Q: The target is bacterial methylglyoxal synthase: MKKTTRTMAAHKHVALVAHDNCKGELLRWVTENKEKLQRHFLYATGTTGHMLSKETGLAIKSMISGPMGGDQQLGALISEGKIDVLIFFWDPLNAVPHDPDVKALLRIASVWNIPVATNRASAKFLFSSSLMEQEVQIEIPDYQAYLAERT

The starting binder is a nanobody: QVQLQESGGGLVQPGSSLRLSCAASGFTFSFFSMHWVRQAPGKGPEWVSSIGVDSDTINYATSVKGRFSISRDNPSKTLYLQMNSLRPEDSAVYYCAALGFVFSGDGVSLEVYRGQGTQVTVSS

Backbone model:
């Protein structure tokens, strides 16, 4: 697939997603990093977004709930360049019904070349980077060329 | 079953306006970016315009910017292309296309759906 570039602004659009069993861990990480996170635009699936906003006071835009298509909505936003960073704490041992689709979201994030953290250690490294506060150019798929070739 | 049905094409004079519509069914329209692609005789497909799922990400090919306007209505599952100041070089079959991810039990696929097209001919 042909590539083009886009620019992440200095204030990032950060999606916060967790499987049900990992929502507590996500809340702890968000709480510990509240000051860094408040400089950015925050997004979450519905129930996670309400929980995080209530517990931390951060302004978080809630998407459709996961069971009703919140992970699909997130995937579309990633592909449109509207999400710059994905924080996705998933449970490799004990997924429950209606948990967000791990394979789908990680594949989409990889194709659109955005940073992903799937655990607190990775999130710590990611948010320690000065790049979180700078404009960053990334390579993404050239969808205009892709459509022209396939239509 | 996925369907995209274009309409609104025709034969018009240079400088005229046309409005194309595309009715969609068989997929969750609001989760797909929507696109217009055109193909003139003897040429390859040319991307014309795109609109994101929430209508705030809109792009145009340089050749149509300022003359064409894309829009979508998610409740009615309809995509539109307003074409103003039409030129003979705009003559083509115009295809509606949808691009999005379809989530299945074992993964995700990137799907492109395309309609049958509607003919636009701009001639003196």
């Amino acid at each position: 697939m042909k590539k083009t570039t886009r620019t992440m602004a200095a204030h990032k659009h950060v999606a916060l997603v967790a499987h049900d069993n990992c929502k507590g861990e996500l809340l702890r990480w968000v709480t510990e990093n509240k000051e860094k996170l408040q400089r950015h635009f925050l997004y979450a699936t519905g129930t996670t977004g309400h929980m995080l906003s209530k517990e931390t006071g951060l302004a978080i835009k809630s998407m459709i709930s996961g069971p009703m298509g919140g992970d699909q909505q997130l995937g579309a936003l990633i592909s449109e360049g509207k999400i710059d960073v994905l924080i996705f704490f998933w449970d490799p041992l004990n997924a429950v019904p209606h948990d967000p689709d791990v394979k789908a979201l990680l594949r989409i994030a990889s194709v659109w070349n955005i940073p992903v953290a799937t655990n607190r250690a990775s999130a710590k490294f990611l948010f320690s980077s000065s790049l979180m506060e700078q404009e960053v150019q990334i390579e993404i798929p050239d969808y205009q060329a892709y459509l022209a070739e396939r239509t | 079953q996925v369907q995209l049905q274009e309409s609104g094409g025709g034969l018009v004079q240079p400088g005229s306006s046309l409005r194309l519509s595309c009715a969609a069914s068989g997929f969750t329209f609001s989760f797909f970016s929507m696109h217009w692609v055109r193909q003139a005789p003897g040429k390859g497909p040319e991307w014309v315009s795109s609109i994101g799922v929430d209508s705030d990400t809109i792009n145009y090919a340089t050749s149509v910017k300022g003359r064409f306007s894309i829009s979508r209505d998610n409740p009615s599952k309809t995509l539109y292309l307003q074409m103003n100041s039409l030129r003979p070089e705009d003559s083509a079959v115009y295809y509606c296309a949808a691009l999005g991810f379809v989530f299945s039990g074992d993964g995700v696929s990137l799907e492109v759906y395309r309609g049958q097209g509607t003919q636009v001919t701009v001639s003196s």

How does it sit on the target?

A: Every structure and effect here is predicted, and none is measured. Numbering runs sequentially along each chain, not by an antibody scheme.

In the binder's CDR3, F101 and F103 lie against helices around target I108, while L99 and L110 meet target Y143 and Y146. CDR1's F31 covers target I64, G69, Q72 and Q73. CDR2 faces target E80 and K82, and the framework reaches target Q144 and T151. This design is the first reference, meaning the best so far.

Q: Is V108D likely to strengthen binding?

A: No, it is predicted to weaken it. In CDR3, V108 rests against target A104 and R107. Aspartate might seem a partner for that arginine, but the mutant cannot be placed reliably, so any penalty for burying a charge is conjecture.

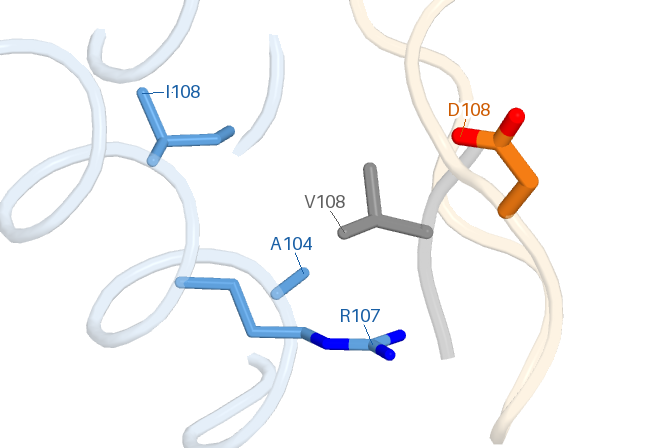
V108D, overlaid on the earlier design's pose near target A104, R107 and I108, with the old side chain gray, the new one orange and target residues blue. Throughout, dashed lines are the polar contacts of just the one model drawn; the text goes by what most predictions agree on, which may be fewer bonds.

Q: Does F103T tend to improve or spoil binding?

A: It tends to spoil it, by prediction. The binder's F103 spans target D71, Q72, D101, A104 and I108. Threonine is probably too small for that space, though no dependable pose shows where it goes.

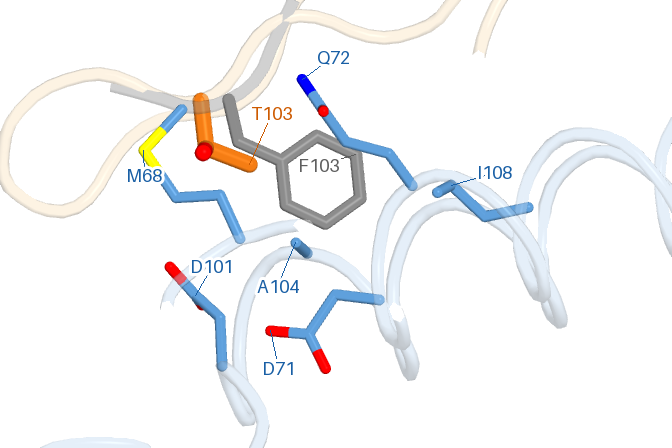
F103T beside target D71, Q72, D101, A104 and I108.

Q: Would skipping G52H with F101Y mean missing a better binder?

A: Yes, the pair is predicted to bind better and becomes the reference. In CDR2, G52 only grazes target E80, whereas histidine lies against E80 and K82 and hydrogen-bonds to the lysine. Binder Y101 keeps the ring's contacts with target S79 and I108 and now hydrogen-bonds to W112. Either substitution could supply the gain.

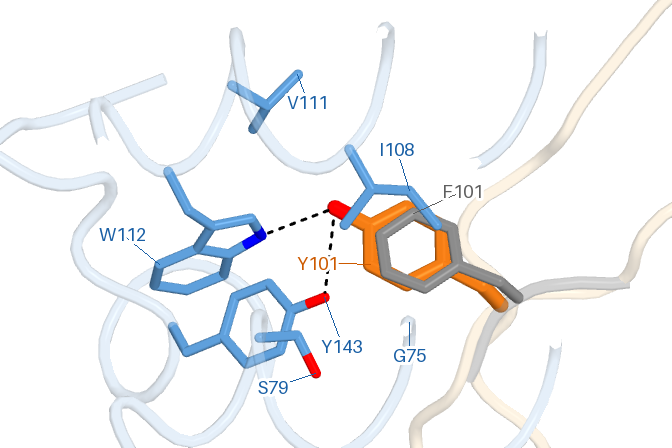
F101Y among target S79, I108, W112 and Y143.

Q: Up, down or flat: how does L110V affect binding?

A: Predicted binding goes sharply down. CDR3's L110 touches target Y143 and Y146, but the shorter valine reaches only Y146. Binder H52 also loses its hydrogen bond to target K82. Leucine's reach seems to help seat the nanobody.

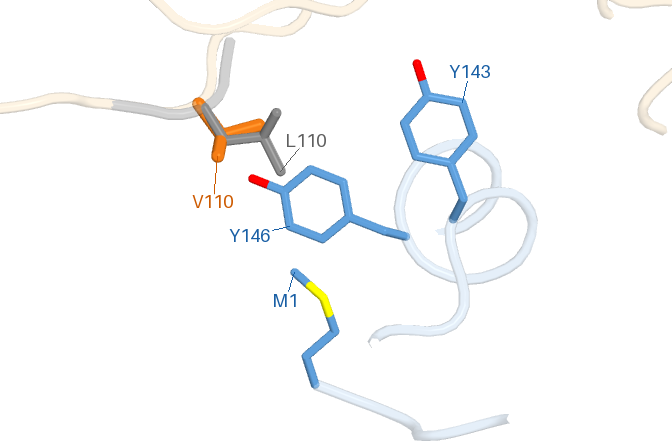
L110V near target Y143 and Y146.

Q: Does the D54F mutant bind more tightly than the reference?

A: No, it is expected to bind far less tightly. In the reference, CDR2's D54 merely brushes target K61, L77 and E80. Phenylalanine settles against target Q73 and L77, and binder D56 gains a salt bridge to target K82. These added contacts do not explain the loss.

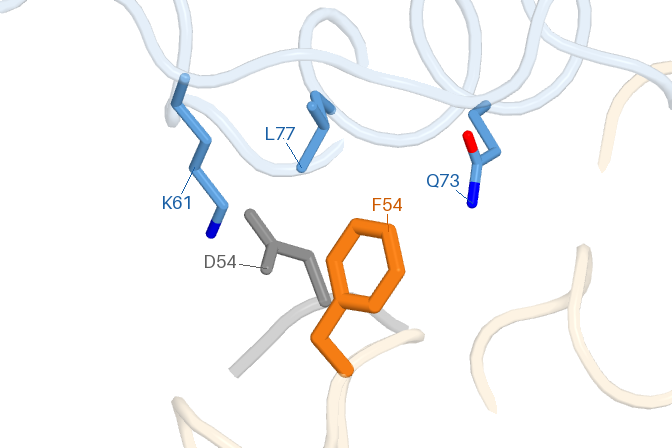
D54F near target K61, Q73 and L77.

Q: With H52G and L110I, does the nanobody hold on as well as before?

A: No, its modelled hold is much weaker. Glycine gives up histidine's packing and its hydrogen bond to target K82. Isoleucine, like valine, keeps target Y146 but misses Y143, suggesting that branching near the backbone fits poorly here. The two effects cannot be separated.

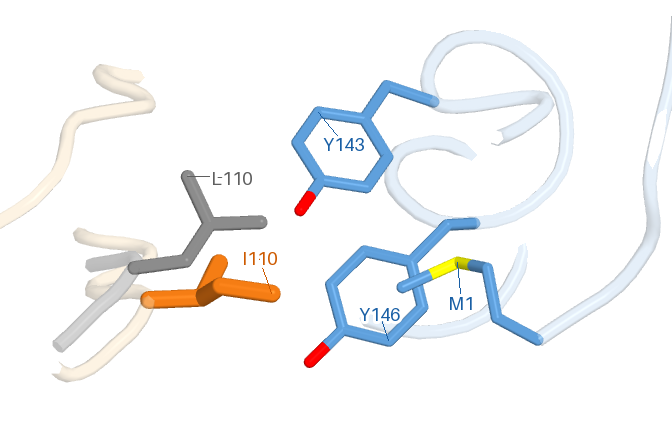
L110I beside target Y143 and Y146.

Q: Is V53I likely to strengthen binding?

A: Yes, that is the prediction, and this mutant becomes the reference. CDR2's V53 touches target E80 and hydrogen-bonds to it through the backbone. Isoleucine keeps both interactions and extends to target A76 and L77, plausibly filling a nonpolar patch on the helix. Elsewhere, binder D56 gains a salt bridge to target K82, while binder P45 leaves target T151.

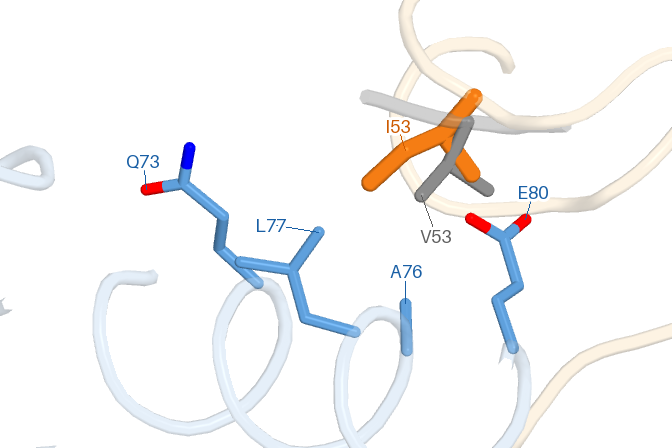
V53I beside target A76, L77 and E80.

Q: Does F31T with Y101F tend to improve or spoil binding?

A: It is predicted to spoil it. Of the target patch under binder F31, threonine retains only Q72. Binder F101 still packs in place but lacks tyrosine's hydrogen bond to target W112 and the backbone bond to target Q72. Other contacts shift too, including loss of binder D56's salt bridge, so neither substitution takes sole blame.

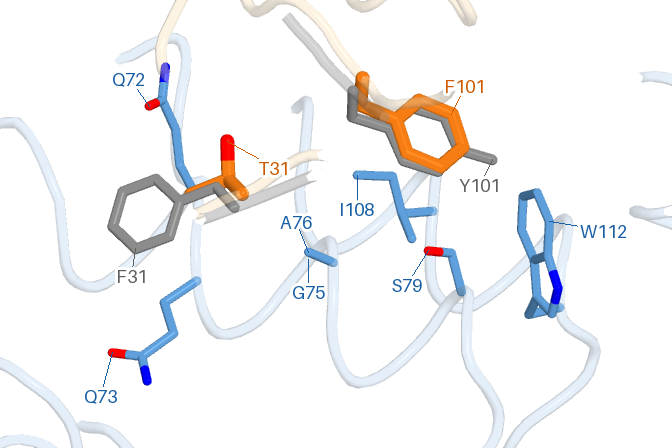
Y101F and F31T with target Q72, Q73, S79, I108 and W112.

Q: Would skipping S33T mean missing a better binder?

A: Yes, computed binding improves, and S33T joins the reference. CDR1's S33 hardly reaches target E80 or Y143, whereas threonine hydrogen-bonds to E80. Its added methyl may hold the hydroxyl toward the carboxylate. Binder P45 also regains target T151.

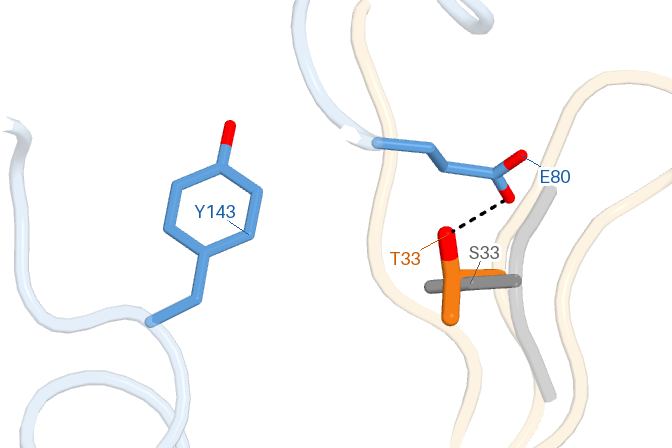
S33T near target E80 and Y143.

Q: Up, down or flat: what do L99F and Y101F do together?

A: Down, in the prediction. In CDR3, F99 keeps target Y143 but trades Y146 for W112. Removing binder Y101's hydroxyl costs hydrogen bonds to target W112 and Y143, both present in this reference. Either change may be responsible.

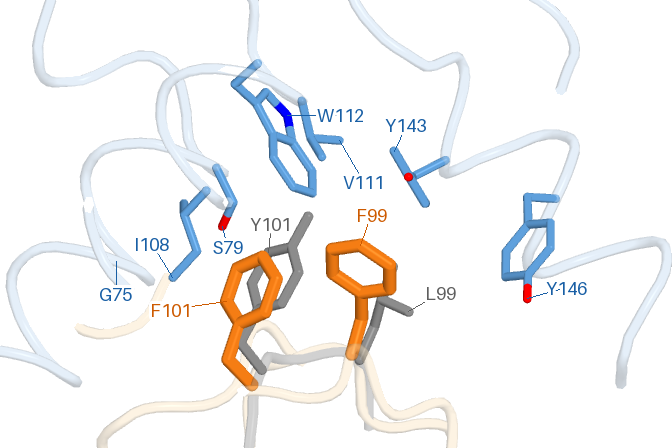
Y101F and L99F among target S79, I108, W112, Y143 and Y146.

Q: Does the mutant with T33S and H52G bind more tightly than the reference?

A: No, far less tightly, as modelled. Serine loses the hydrogen bond to target E80, glycine loses the one to target K82, and both only skim E80. These reversions suggest that the charged patch needs well-placed polar partners.

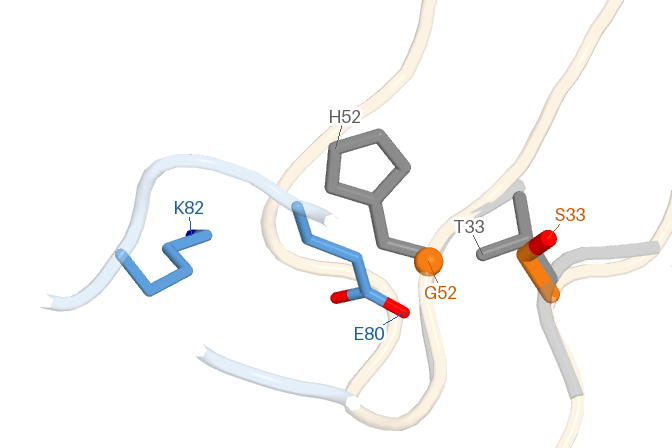
H52G and T33S beside target E80 and K82.

Q: With I53N and D106E, does it hold on as well as before?

A: No, its predicted grip is far weaker. Binder N53 adds a hydrogen bond to target E80 but abandons A76 and L77. In CDR3, D106 has a backbone hydrogen bond to target R107, while glutamate finds no lasting partner. Binder F31 also slips off target G69. The new bond apparently cannot repay the combined losses.

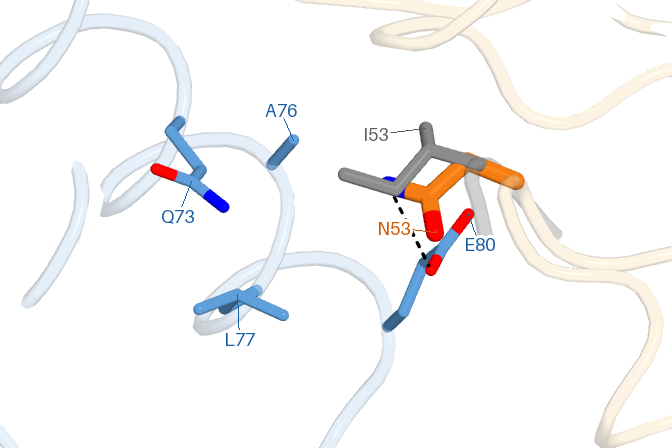
I53N near target A76, L77 and E80.

Q: Is F103Y likely to strengthen binding?

A: No, weaker binding is expected. Tyrosine keeps target Q72 and A104 but loses D71, D101 and I108, so the site may lack room for a hydroxyl. Binder Y101's hydrogen bond to target Y143 disappears too.

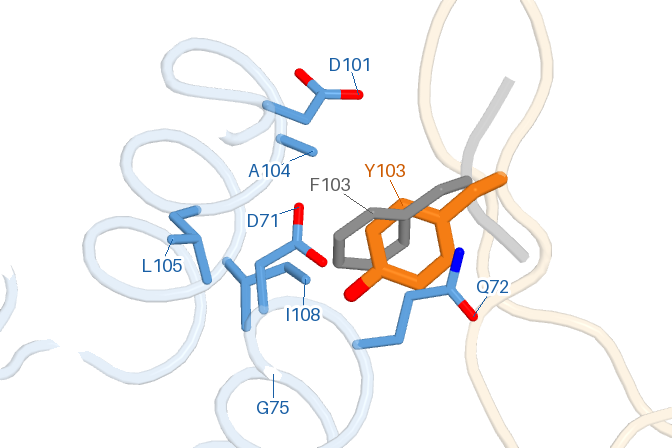
F103Y among target D71, Q72, D101, A104 and I108.

Q: Does F103H tend to improve or spoil binding?

A: It spoils predicted binding badly. Of phenylalanine's target contacts, only A104 remains, and binder Y101 again loses its bond to target Y143. A smaller, more polar ring seems a poor fit for this partly nonpolar site.

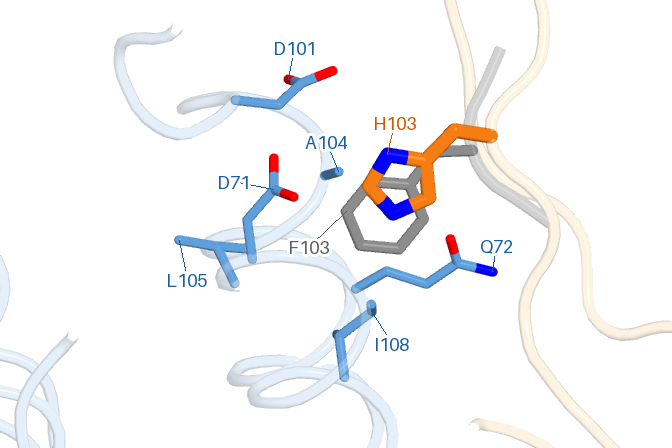
F103H among target D71, Q72, D101, A104 and I108.

Q: Would skipping F103V mean missing a better binder?

A: No, computed binding declines steeply. Valine also retains only target A104. Being hydrophobic appears insufficient without phenylalanine's length and flat face.

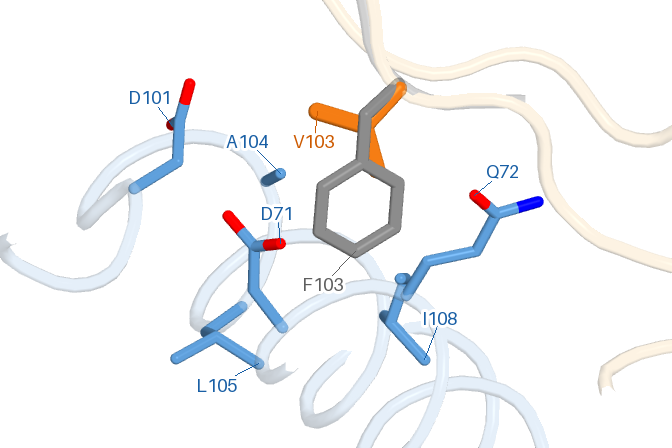
F103V among target D71, Q72, D101, A104 and I108.

Q: Up, down or flat: how does F31G affect binding?

A: Down, as modelled. The ring's coverage of target I64, G69, Q72 and Q73 vanishes, and glycine scarcely meets target M68 and A76. Binder T28 picks up target M68, apparently too little to compensate.

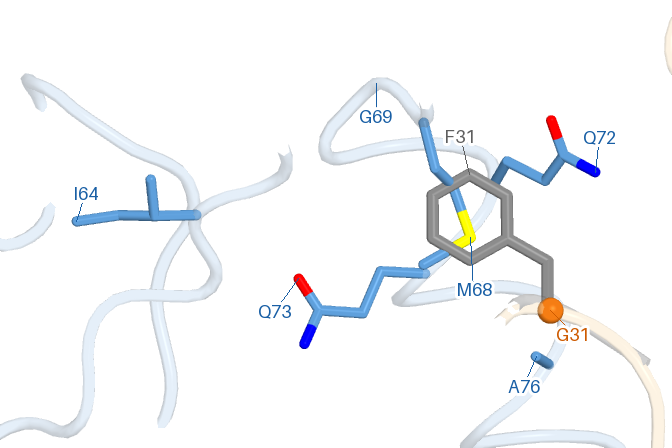
F31G near target I64, M68, G69, Q72 and Q73.

Q: Does the mutant with F31L and L99Y bind more tightly than the reference?

A: No, it is predicted to bind much less tightly. Binder L31 keeps target Q72 and Q73 but misses I64 and G69. Binder Y99 adds target W112 to its contacts with Y143 and Y146. Despite some gains elsewhere, target Y143 loses binder Y101's hydrogen bond and binder L110's packing. The larger Y99 may crowd its neighbors, but its effect is not isolated.

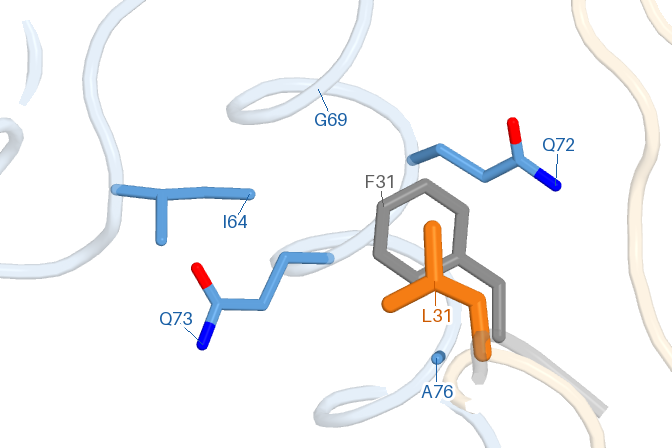
F31L near target I64, G69, Q72 and Q73.

Q: Which design is best overall?

A: The one carrying S33T, G52H, V53I and F101Y, which has a confidently modelled interface and is predicted to bind far better than the start.

Its sequence is: QVQLQESGGGLVQPGSSLRLSCAASGFTFSFFTMHWVRQAPGKGPEWVSSIHIDSDTINYATSVKGRFSISRDNPSKTLYLQMNSLRPEDSAVYYCAALGYVFSGDGVSLEVYRGQGTQVTVSS

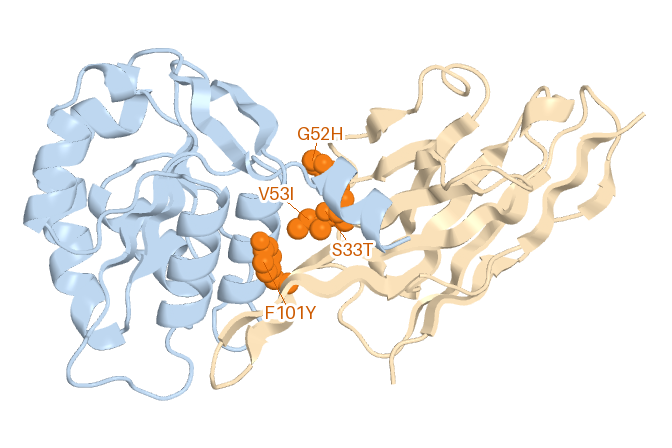
The whole final complex, with the target pale blue, the binder pale orange and side chains that differ from the start as orange spheres.

Q: What does this target want from a binder?

A: The predictions favor closely fitted hydrophobic side chains on its helices. On the binder, that means phenylalanine at 103 between target Q72 and I108, phenylalanine at 31 over target I64 and Q73, and isoleucine at 53 against target A76 and L77. They also favor binder L110 across target Y143 and Y146, and binder V108 beside target A104.

Around that packing they favor polar partners: binder T33 for target E80, binder H52 for target K82, and binder Y101 for target W112 and Y143. Support for H52 and Y101, as for keeping binder L99 and D106, comes only from paired substitutions.

They argue against shrinking binder F31, making F103 smaller or more polar, placing valine or probably isoleucine at 110, and putting aspartate at 108 or phenylalanine at 54. Extra contacts alone are no guarantee: the favored substitutions add packing or a hydrogen bond while preserving most of the fit around them.